# Designing an antibody against a Stage 0 sporulation protein A homolog

The target is a bacterial Stage 0 sporulation protein A homolog: MEKKVLRILAIDDEEGVLTLLKFRLGKFGHEVITSNNGIDGIRKARMFEPDLILLDLVMPGMSGFRVCELLKSYKKTKDIPIFIFTALDRLEDVERAFEKGADDYIVKPFEVVTINNTIENKFSMFIEKAEYKADFQERRRETSEE

The starting antibody Fv, numbered sequentially along each chain: VH: QVQLVQSGAEVKKPGASVKVSCKASGYTFTDLFIHWVRQAPGQGLEYMGWILAEDGVTNYAQKFQGRVTMTRDTSISTVYMEVRRLRSDDTAVYYCATENPRLDVWGQGTLVTVSS VL: DIVMTQSPSSLSASVGDRVTITCRASQNIIKNVHWYQHEPGKAPKLLIYAASRLQGGVTSRFSGSGSGTDFTLTISTLQPEDFATYYCLQVLEFPLTFGGGTKVDIK

Predicted complex (target, then binder):
Amino acid sequence: MEKKVLRILAIDDEEGVLTLLKFRLGKFGHEVITSNNGIDGIRKARMFEPDLILLDLVMPGMSGFRVCELLKSYKKTKDIPIFIFTALDRLEDVERAFEKGADDYIVKPFEVVTINNTIENKFSMFIEKAEYKADFQERRRETSEE
Amino acid sequence: QVQLVQSGAEVKKPGASVKVSCKASGYTFTDLFIHWVRQAPGQGLEYMGWILAEDGVTNYAQKFQGRVTMTRDTSISTVYMEVRRLRSDDTAVYYCATENPRLDVWGQGTLVTVSS
Amino acid sequence: DIVMTQSPSSLSASVGDRVTITCRASQNIIKNVHWYQHEPGKAPKLLIYAASRLQGGVTSRFSGSGSGTDFTLTISTLQPEDFATYYCLQVLEFPLTFGGGTKVDIK
């Protein structure tokens, strides 16, 4: 039996959020690496090559918008899905983050009991979209070669 | 294949500054994290910090915060590490090393001697 | 900062001996440790990365093991070129931190 174990990088200046994510997602077998700031997060994304990045947008120092923009500009990290955390009253930030390349969002506060399922479902949807997009492009290529 | 070549040995007096260069070749410079590590005589290796070559983002170990500045010049694929207000206990061999994605390629080292 | 406690600080060994060096991290670092060989006057050389993975071009006499907080470097059959100082380095948390080193001397 093959269980999908994700390598997850969580970037958030709130240590309580990081501790919670590490504990909760770790219970489901995921390898969770945390960073409490954007600069450290950039190195960890590059060095650990995570399957998924969870990114808070509002942080002191380097903002999550800048982190997202930079990670999506690097060859080694541009394809890693980035799910942002945002408060309900900051939905305009979601649009900005997507313009910078973010792939999904999670509203804070989140429910501890369900957060792992939420993340896994969004990751699965991301993978499905990526596979559909690749298949569509392959069909267009085959058609133009005719 | 990344190769790192550092500037030559320096002798400085206490209170002066030193700027060591580290030139990268054989790879895309902007992909590199460049770390700096030193070794004082008779001591182990001591980590100093890193610079990302592409945009100049830096991170300094607390011991060196405020005394060390790392910069880069992308036009010549070179990073620089400057230590200010040198003390005798800054006498060491200073190494640059690449991380892409492992810390595997190191420069030859630069001896900096601080003596009156 | 994560403290890497490396032991022994020195050892004497003969060619052909099996050598074991350990590092203990002050907190869980999973497998985020590298091992280096260092001779004075030369650049440090990466031997093992991610606790157990052999760097390309490095002889299989070197091996690494461990996870969490306890890590081991093993030299299965010591050769004359292996007399050097060895360091572990944790690469999970900034600042990166070295163990104190293990000097391997000829007996």

Nothing here is measured in a lab: every structure and outcome is a computational prediction.

## Light-chain I30A and L92N

What happens when light-chain I30A in CDR-L1 is paired with L92N in CDR-L3?

Result: A large predicted loss, with no reliable pose. In the starting design, I30 rests against target E31, and L92 against target I33 and F48. Both edits remove nonpolar surface, which may explain the loss, but their effects cannot be separated.

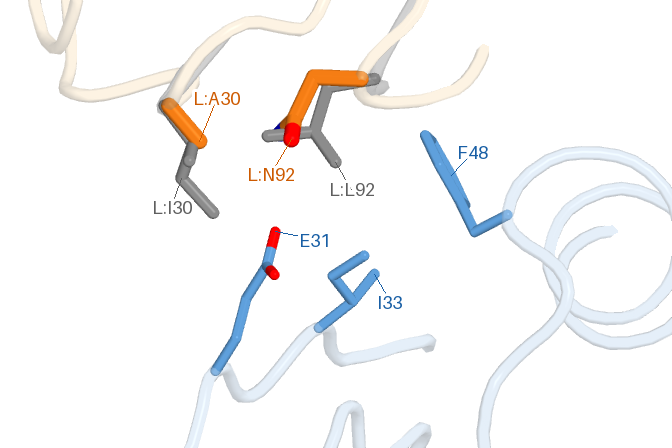
Light-chain I30A and L92N on the earlier pose, with old side chains gray, new ones orange, and target E31, I33 and F48 blue. These views use one predicted model apiece and draw its polar contacts as dashes; the description keeps to bonds found in a majority of the models.

## Heavy-chain F33Y

How does CDR-H1 respond to the hydroxyl added by heavy-chain F33Y?

Result: Predicted affinity decreases sharply. F33 sits against target I42, R43 and R46, while the variant cannot be placed with confidence. This helical surface probably has little room for an extra polar group.

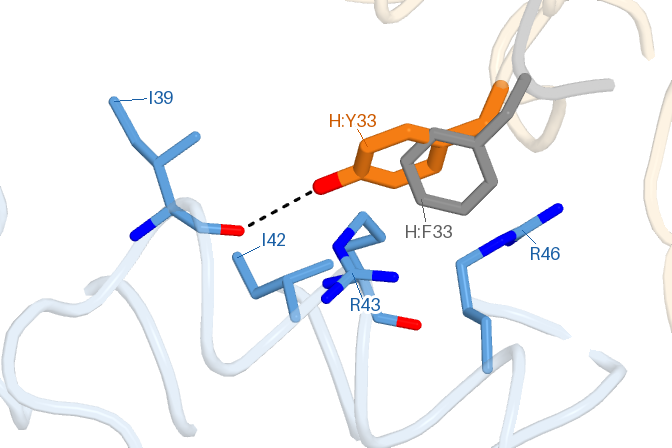
Heavy-chain F33Y beside target I39, I42, R43 and R46.

## Heavy-chain V57I and light-chain K31I

What do two isoleucines do, heavy-chain V57I in CDR-H2 and light-chain K31I in CDR-L1?

Result: A predicted gain makes this variant the running best. V57 touches target I39 and M62, whereas the longer I57 reaches M62 and L70, a plausible hydrophobic match. Light-chain position 31 has no consistent contact either way, though it may still contribute. Target R43 gains a backbone hydrogen bond from light-chain L92 and loses its salt bridge to heavy-chain E99.

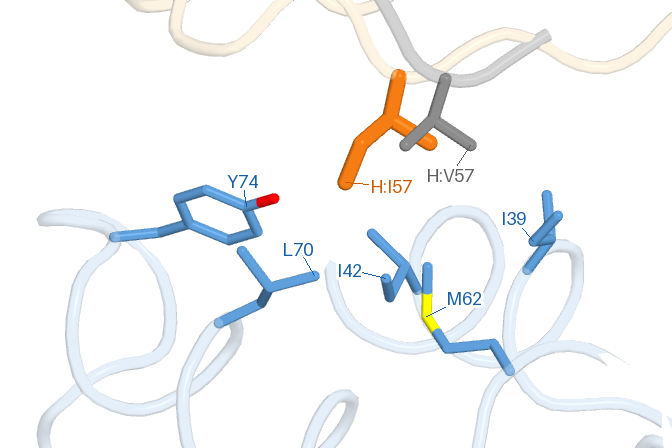
Heavy-chain V57I near target I39, M62 and L70.

## Heavy-chain F33L and light-chain R53K

Where does heavy-chain F33L lead, together with light-chain R53K in CDR-L2?

Result: Predicted affinity increases, and both edits are kept. L33 retains target R43 but gives up R46, and neither light-chain R53 nor K53 steadily touches the target. Target R43 regains the heavy-chain E99 salt bridge and light-chain L96 packing but loses the L92 hydrogen bond, while heavy-chain I57 leaves target L70. The smaller leucine may let R43 settle differently, although neither edit is tested alone.

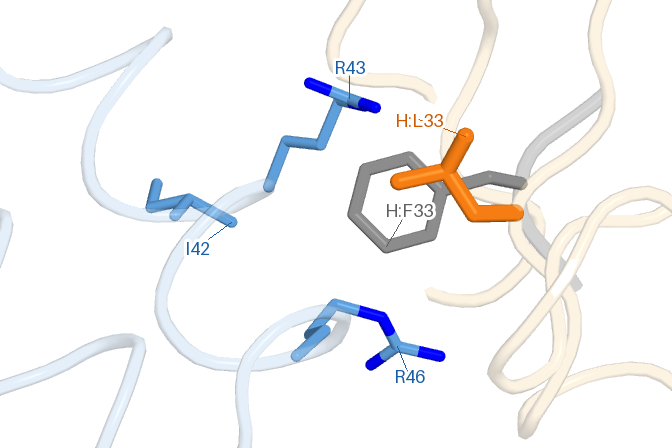
Heavy-chain F33L with target I42, R43 and R46.

## Light-chain N32S and L96F

What if light-chain N32S shrinks a CDR-L1 side chain while L96F enlarges one in CDR-L3?

Result: The predicted loss is large, and no dependable pose emerges. In the running best, N32 meets target F48 and L96 meets target R43. Serine may fall short, phenylalanine may crowd the arginine, or both.

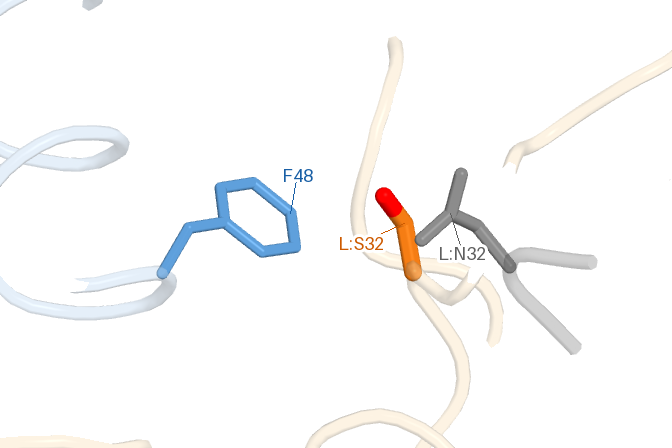
Light-chain N32S beside target F48.

## Light-chain E93D

How much does it matter that light-chain E93D shortens a CDR-L3 acid?

Result: Predicted affinity is essentially unchanged, so E93 stays. Either acid forms a salt bridge with target K44 while lying near the like-charged D40, suggesting that length matters little here. Elsewhere, heavy-chain I57 trades target I39 for L70.

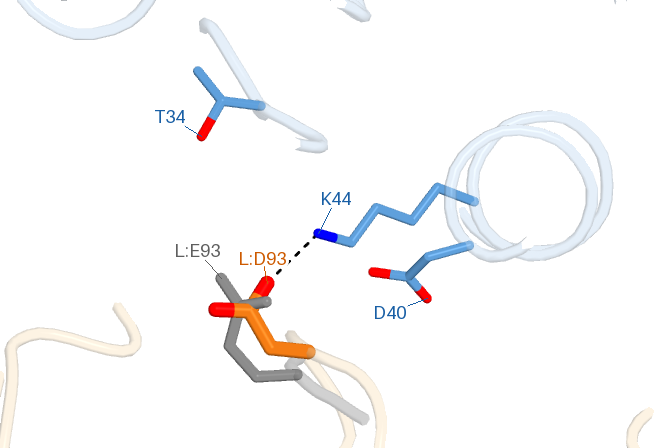
Light-chain E93D with target T34, D40 and K44.

## Heavy-chain L33W and I57V

What follows when heavy-chain L33W introduces tryptophan and I57V restores valine?

Result: Predicted affinity decreases steeply. L33 lies against target R43 and I57 against target I39, but the variant's placement is uncertain. Since the starting design accommodates valine, the bulky tryptophan is the likelier cause, echoing F33Y.

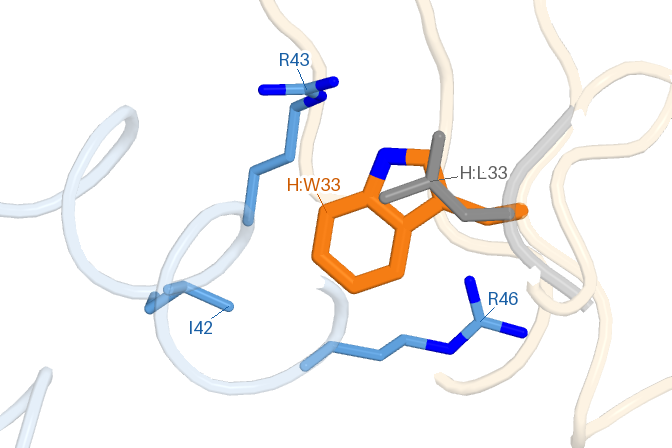
Heavy-chain L33W near target I42, R43 and R46.

## Heavy-chain D31E and L33P

How does CDR-H1 fare with heavy-chain D31E and L33P?

Result: The pair brings a large predicted loss and no trustworthy pose. D31 makes a backbone hydrogen bond to target R46, which glutamate could in principle keep. Proline constrains the backbone, so it may disturb both that bond and the packing of position 33 against target R43. D31E could still share responsibility.

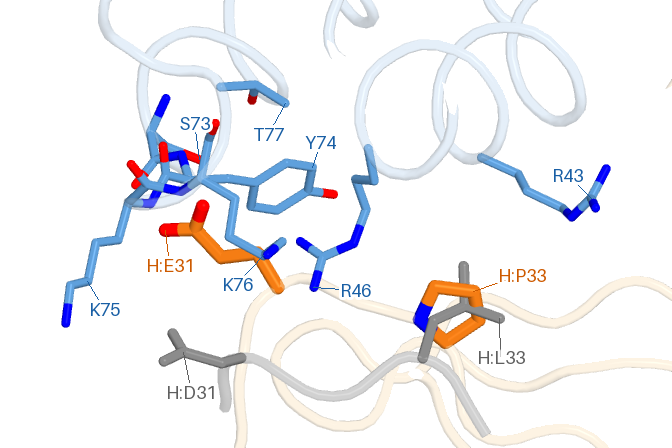
Heavy-chain D31E and L33P on the earlier pose, near target R43, R46 and K75.

## Heavy-chain L52Y and N100D

What comes of heavy-chain L52Y in CDR-H2 with N100D in CDR-H3?

Result: Predicted affinity decreases greatly, leaving the pose unresolved. In the running best, L52 contacts target R46 and Y74, and N100 hydrogen-bonds to target K76. Aspartate might be expected to suit a lysine, so crowding by tyrosine is a reasonable but unproven explanation.

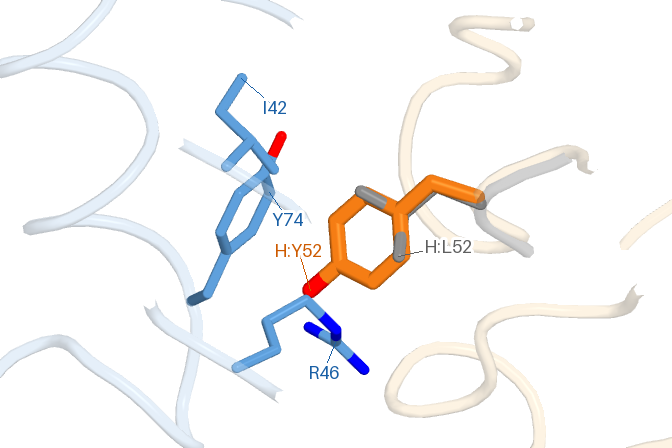
Heavy-chain L52Y on the earlier pose, with target I42, R46 and Y74.

## Light-chain V91N

What is the effect of making CDR-L3 more polar through light-chain V91N?

Result: Predicted affinity holds about level, and V91 remains. Asparagine preserves the packing against target M47 and the backbone hydrogen bond to R43, a bond that needs no particular side chain. Target R43 also gains the light-chain L92 backbone bond and loses contact with L96.

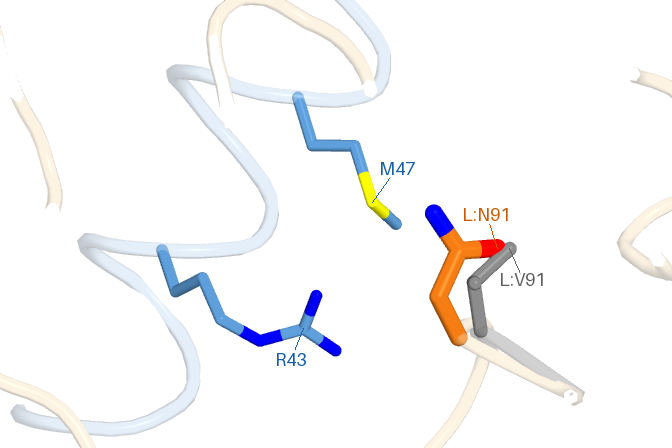
Light-chain V91N beside target R43 and M47.

## Heavy-chain L32S and E54Y

How do heavy-chain L32S in CDR-H1 and E54Y in CDR-H2 play out?

Result: They produce a large predicted loss and a different pose. L32 grazes target R46, whereas S32 has no stable contact, and position 54 switches from target Y74 to R46. Either the added ring or the missing leucine could be reorienting the antibody.

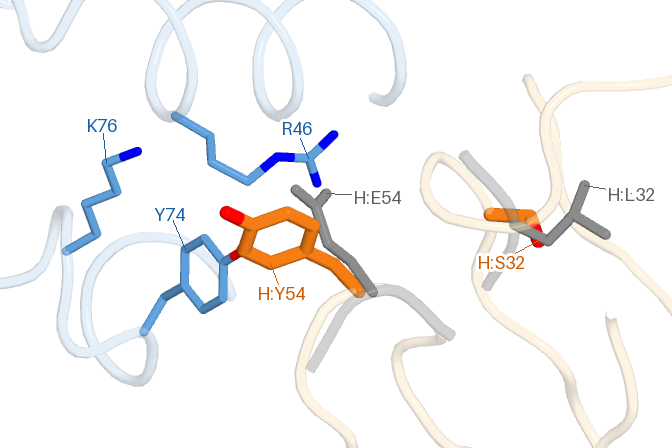
Heavy-chain L32S and E54Y near target R46, Y74 and K76, with the old binder overlaid on the new pose.

## Heavy-chain E54D

What about heavy-chain E54D, a shorter side chain with the same charge?

Result: There is no appreciable predicted change, and E54 is retained. Aspartate still reaches target Y74, so the extra carbon seems dispensable. Heavy-chain I57 picks up target L70.

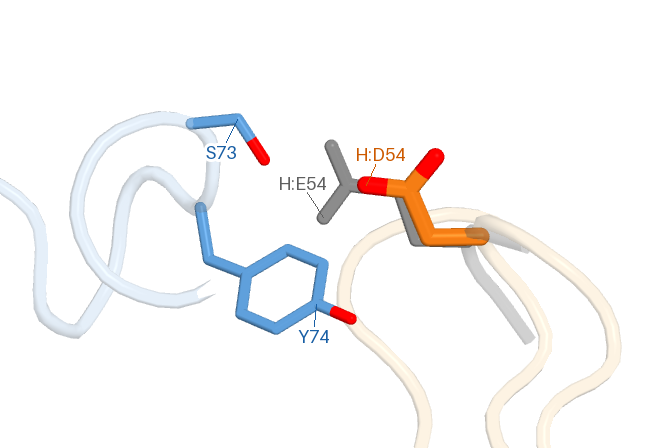
Heavy-chain E54D next to target S73 and Y74.

## Heavy-chain T30D

What does the negative charge of heavy-chain T30D do in CDR-H1?

Result: Predicted affinity stays about the same, so the edit is not kept. T30 has no regular partner, and D30 only brushes target R46, apparently too peripheral for a useful charge pair.

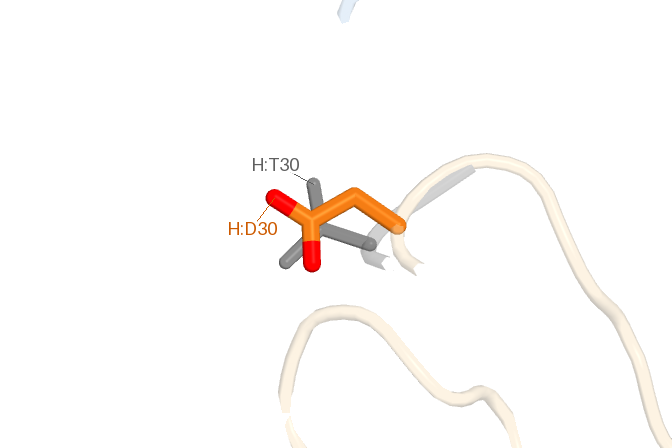
Heavy-chain T30D, with no target residue close enough to draw.

## Heavy-chain I57T

How does CDR-H2 take the smaller, polar side chain of heavy-chain I57T?

Result: Predicted affinity decreases, and the pose shifts. I57 leans on target I39, while T57 merely skims S73. Threonine probably suits this nonpolar patch less well than isoleucine or valine does.

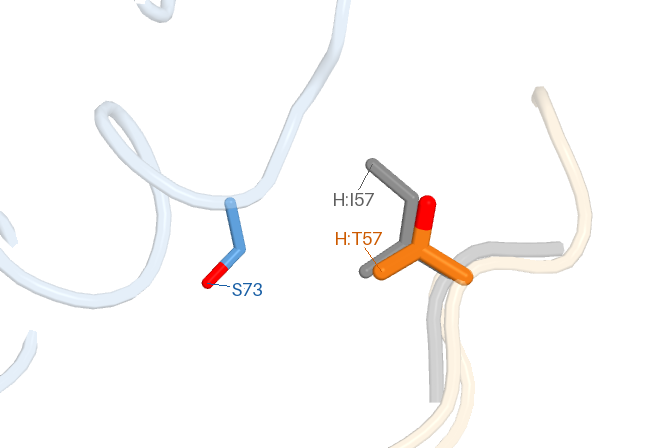
Heavy-chain I57T near target S73, with the old binder overlaid on the new pose.

## Heavy-chain W50S and light-chain E93I

What happens with heavy-chain W50S in CDR-H2 alongside light-chain E93I?

Result: A large predicted loss follows, with no convincing pose. The edits remove both the ring that covers target I39 and R43 and the charge that pairs with target K44. Either removal could be costly.

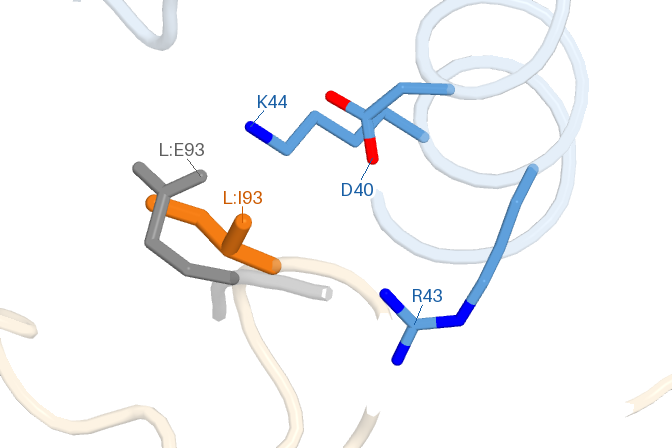
Light-chain E93I on the earlier pose, with target D40, R43 and K44.

## Light-chain N32Y

What does an aromatic ring do in CDR-L1, through light-chain N32Y?

Result: This edit gives a predicted gain and joins the running best. N32 touches only target F48. Y32 lies against target E31, I33 and F48 and hydrogen-bonds to R7 and E31, so its ring and hydroxyl seem to suit this mixed surface. Light-chain V91 also gains target F48, and L92 a backbone bond to R43. These gains apparently outweigh heavy-chain losses: the L33 packing and E99 salt bridge with target R43, and the I57 contact with target I39.

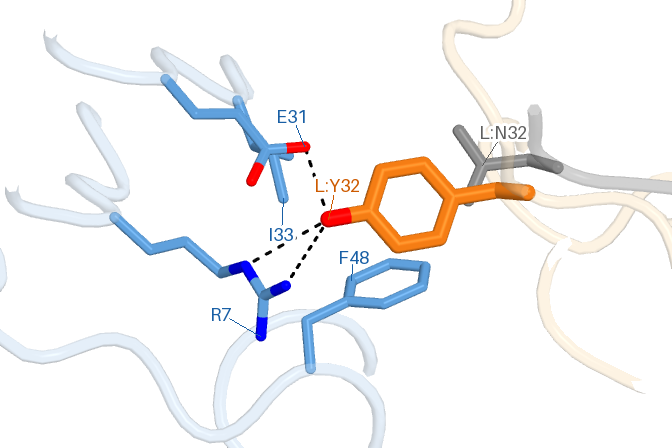
Light-chain N32Y among target R7, E31, I33 and F48.

## The final design and what the target wants

The overall best carries heavy-chain F33L and V57I with light-chain K31I, N32Y and R53K. It shows a large predicted gain over the start and a confidently modelled interface.

Its sequence: VH: QVQLVQSGAEVKKPGASVKVSCKASGYTFTDLLIHWVRQAPGQGLEYMGWILAEDGITNYAQKFQGRVTMTRDTSISTVYMEVRRLRSDDTAVYYCATENPRLDVWGQGTLVTVSS VL: DIVMTQSPSSLSASVGDRVTITCRASQNIIIYVHWYQHEPGKAPKLLIYAASKLQGGVTSRFSGSGSGTDFTLTISTLQPEDFATYYCLQVLEFPLTFGGGTKVDIK

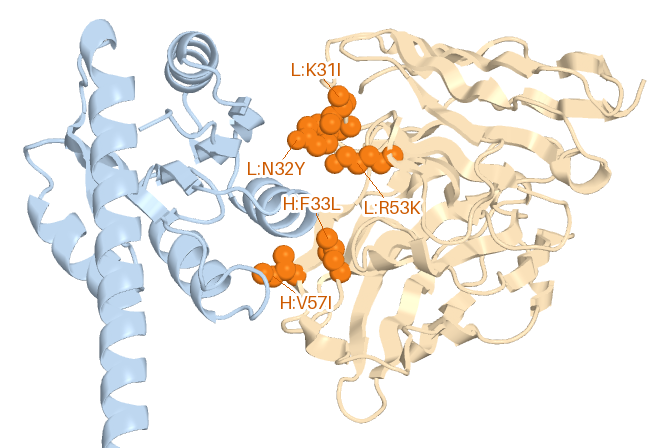
The final complex, with the target pale blue, the binder pale orange, and side chains that differ from the start as orange spheres.

The predictions favor surrounding the target helix at R43, using the ring of heavy-chain W50, nonpolar light-chain F94 and L96, and backbone hydrogen bonds from light-chain V91 and L92. At heavy-chain position 33, which ends up against target M47, they favor a moderately sized hydrophobic residue such as leucine.

On the light-chain side, the clearest preference is tyrosine at position 32, spanning target R7, E31, I33 and F48. On the heavy-chain side, they favor a nonpolar residue at 57 near target I39 and L70, while L52, E54 and D55 gather around target Y74. Either acid serves at heavy-chain 54, and at light-chain 93 opposite target K44.

The predictions argue against tyrosine at heavy-chain 33 and threonine at 57. With less certainty, because those edits come in pairs, they also discourage tryptophan or proline at heavy-chain 33, aromatic rings at heavy-chain 52 and 54 or light-chain 96, and stripping nonpolar surface from heavy-chain W50 or light-chain I30 and L92.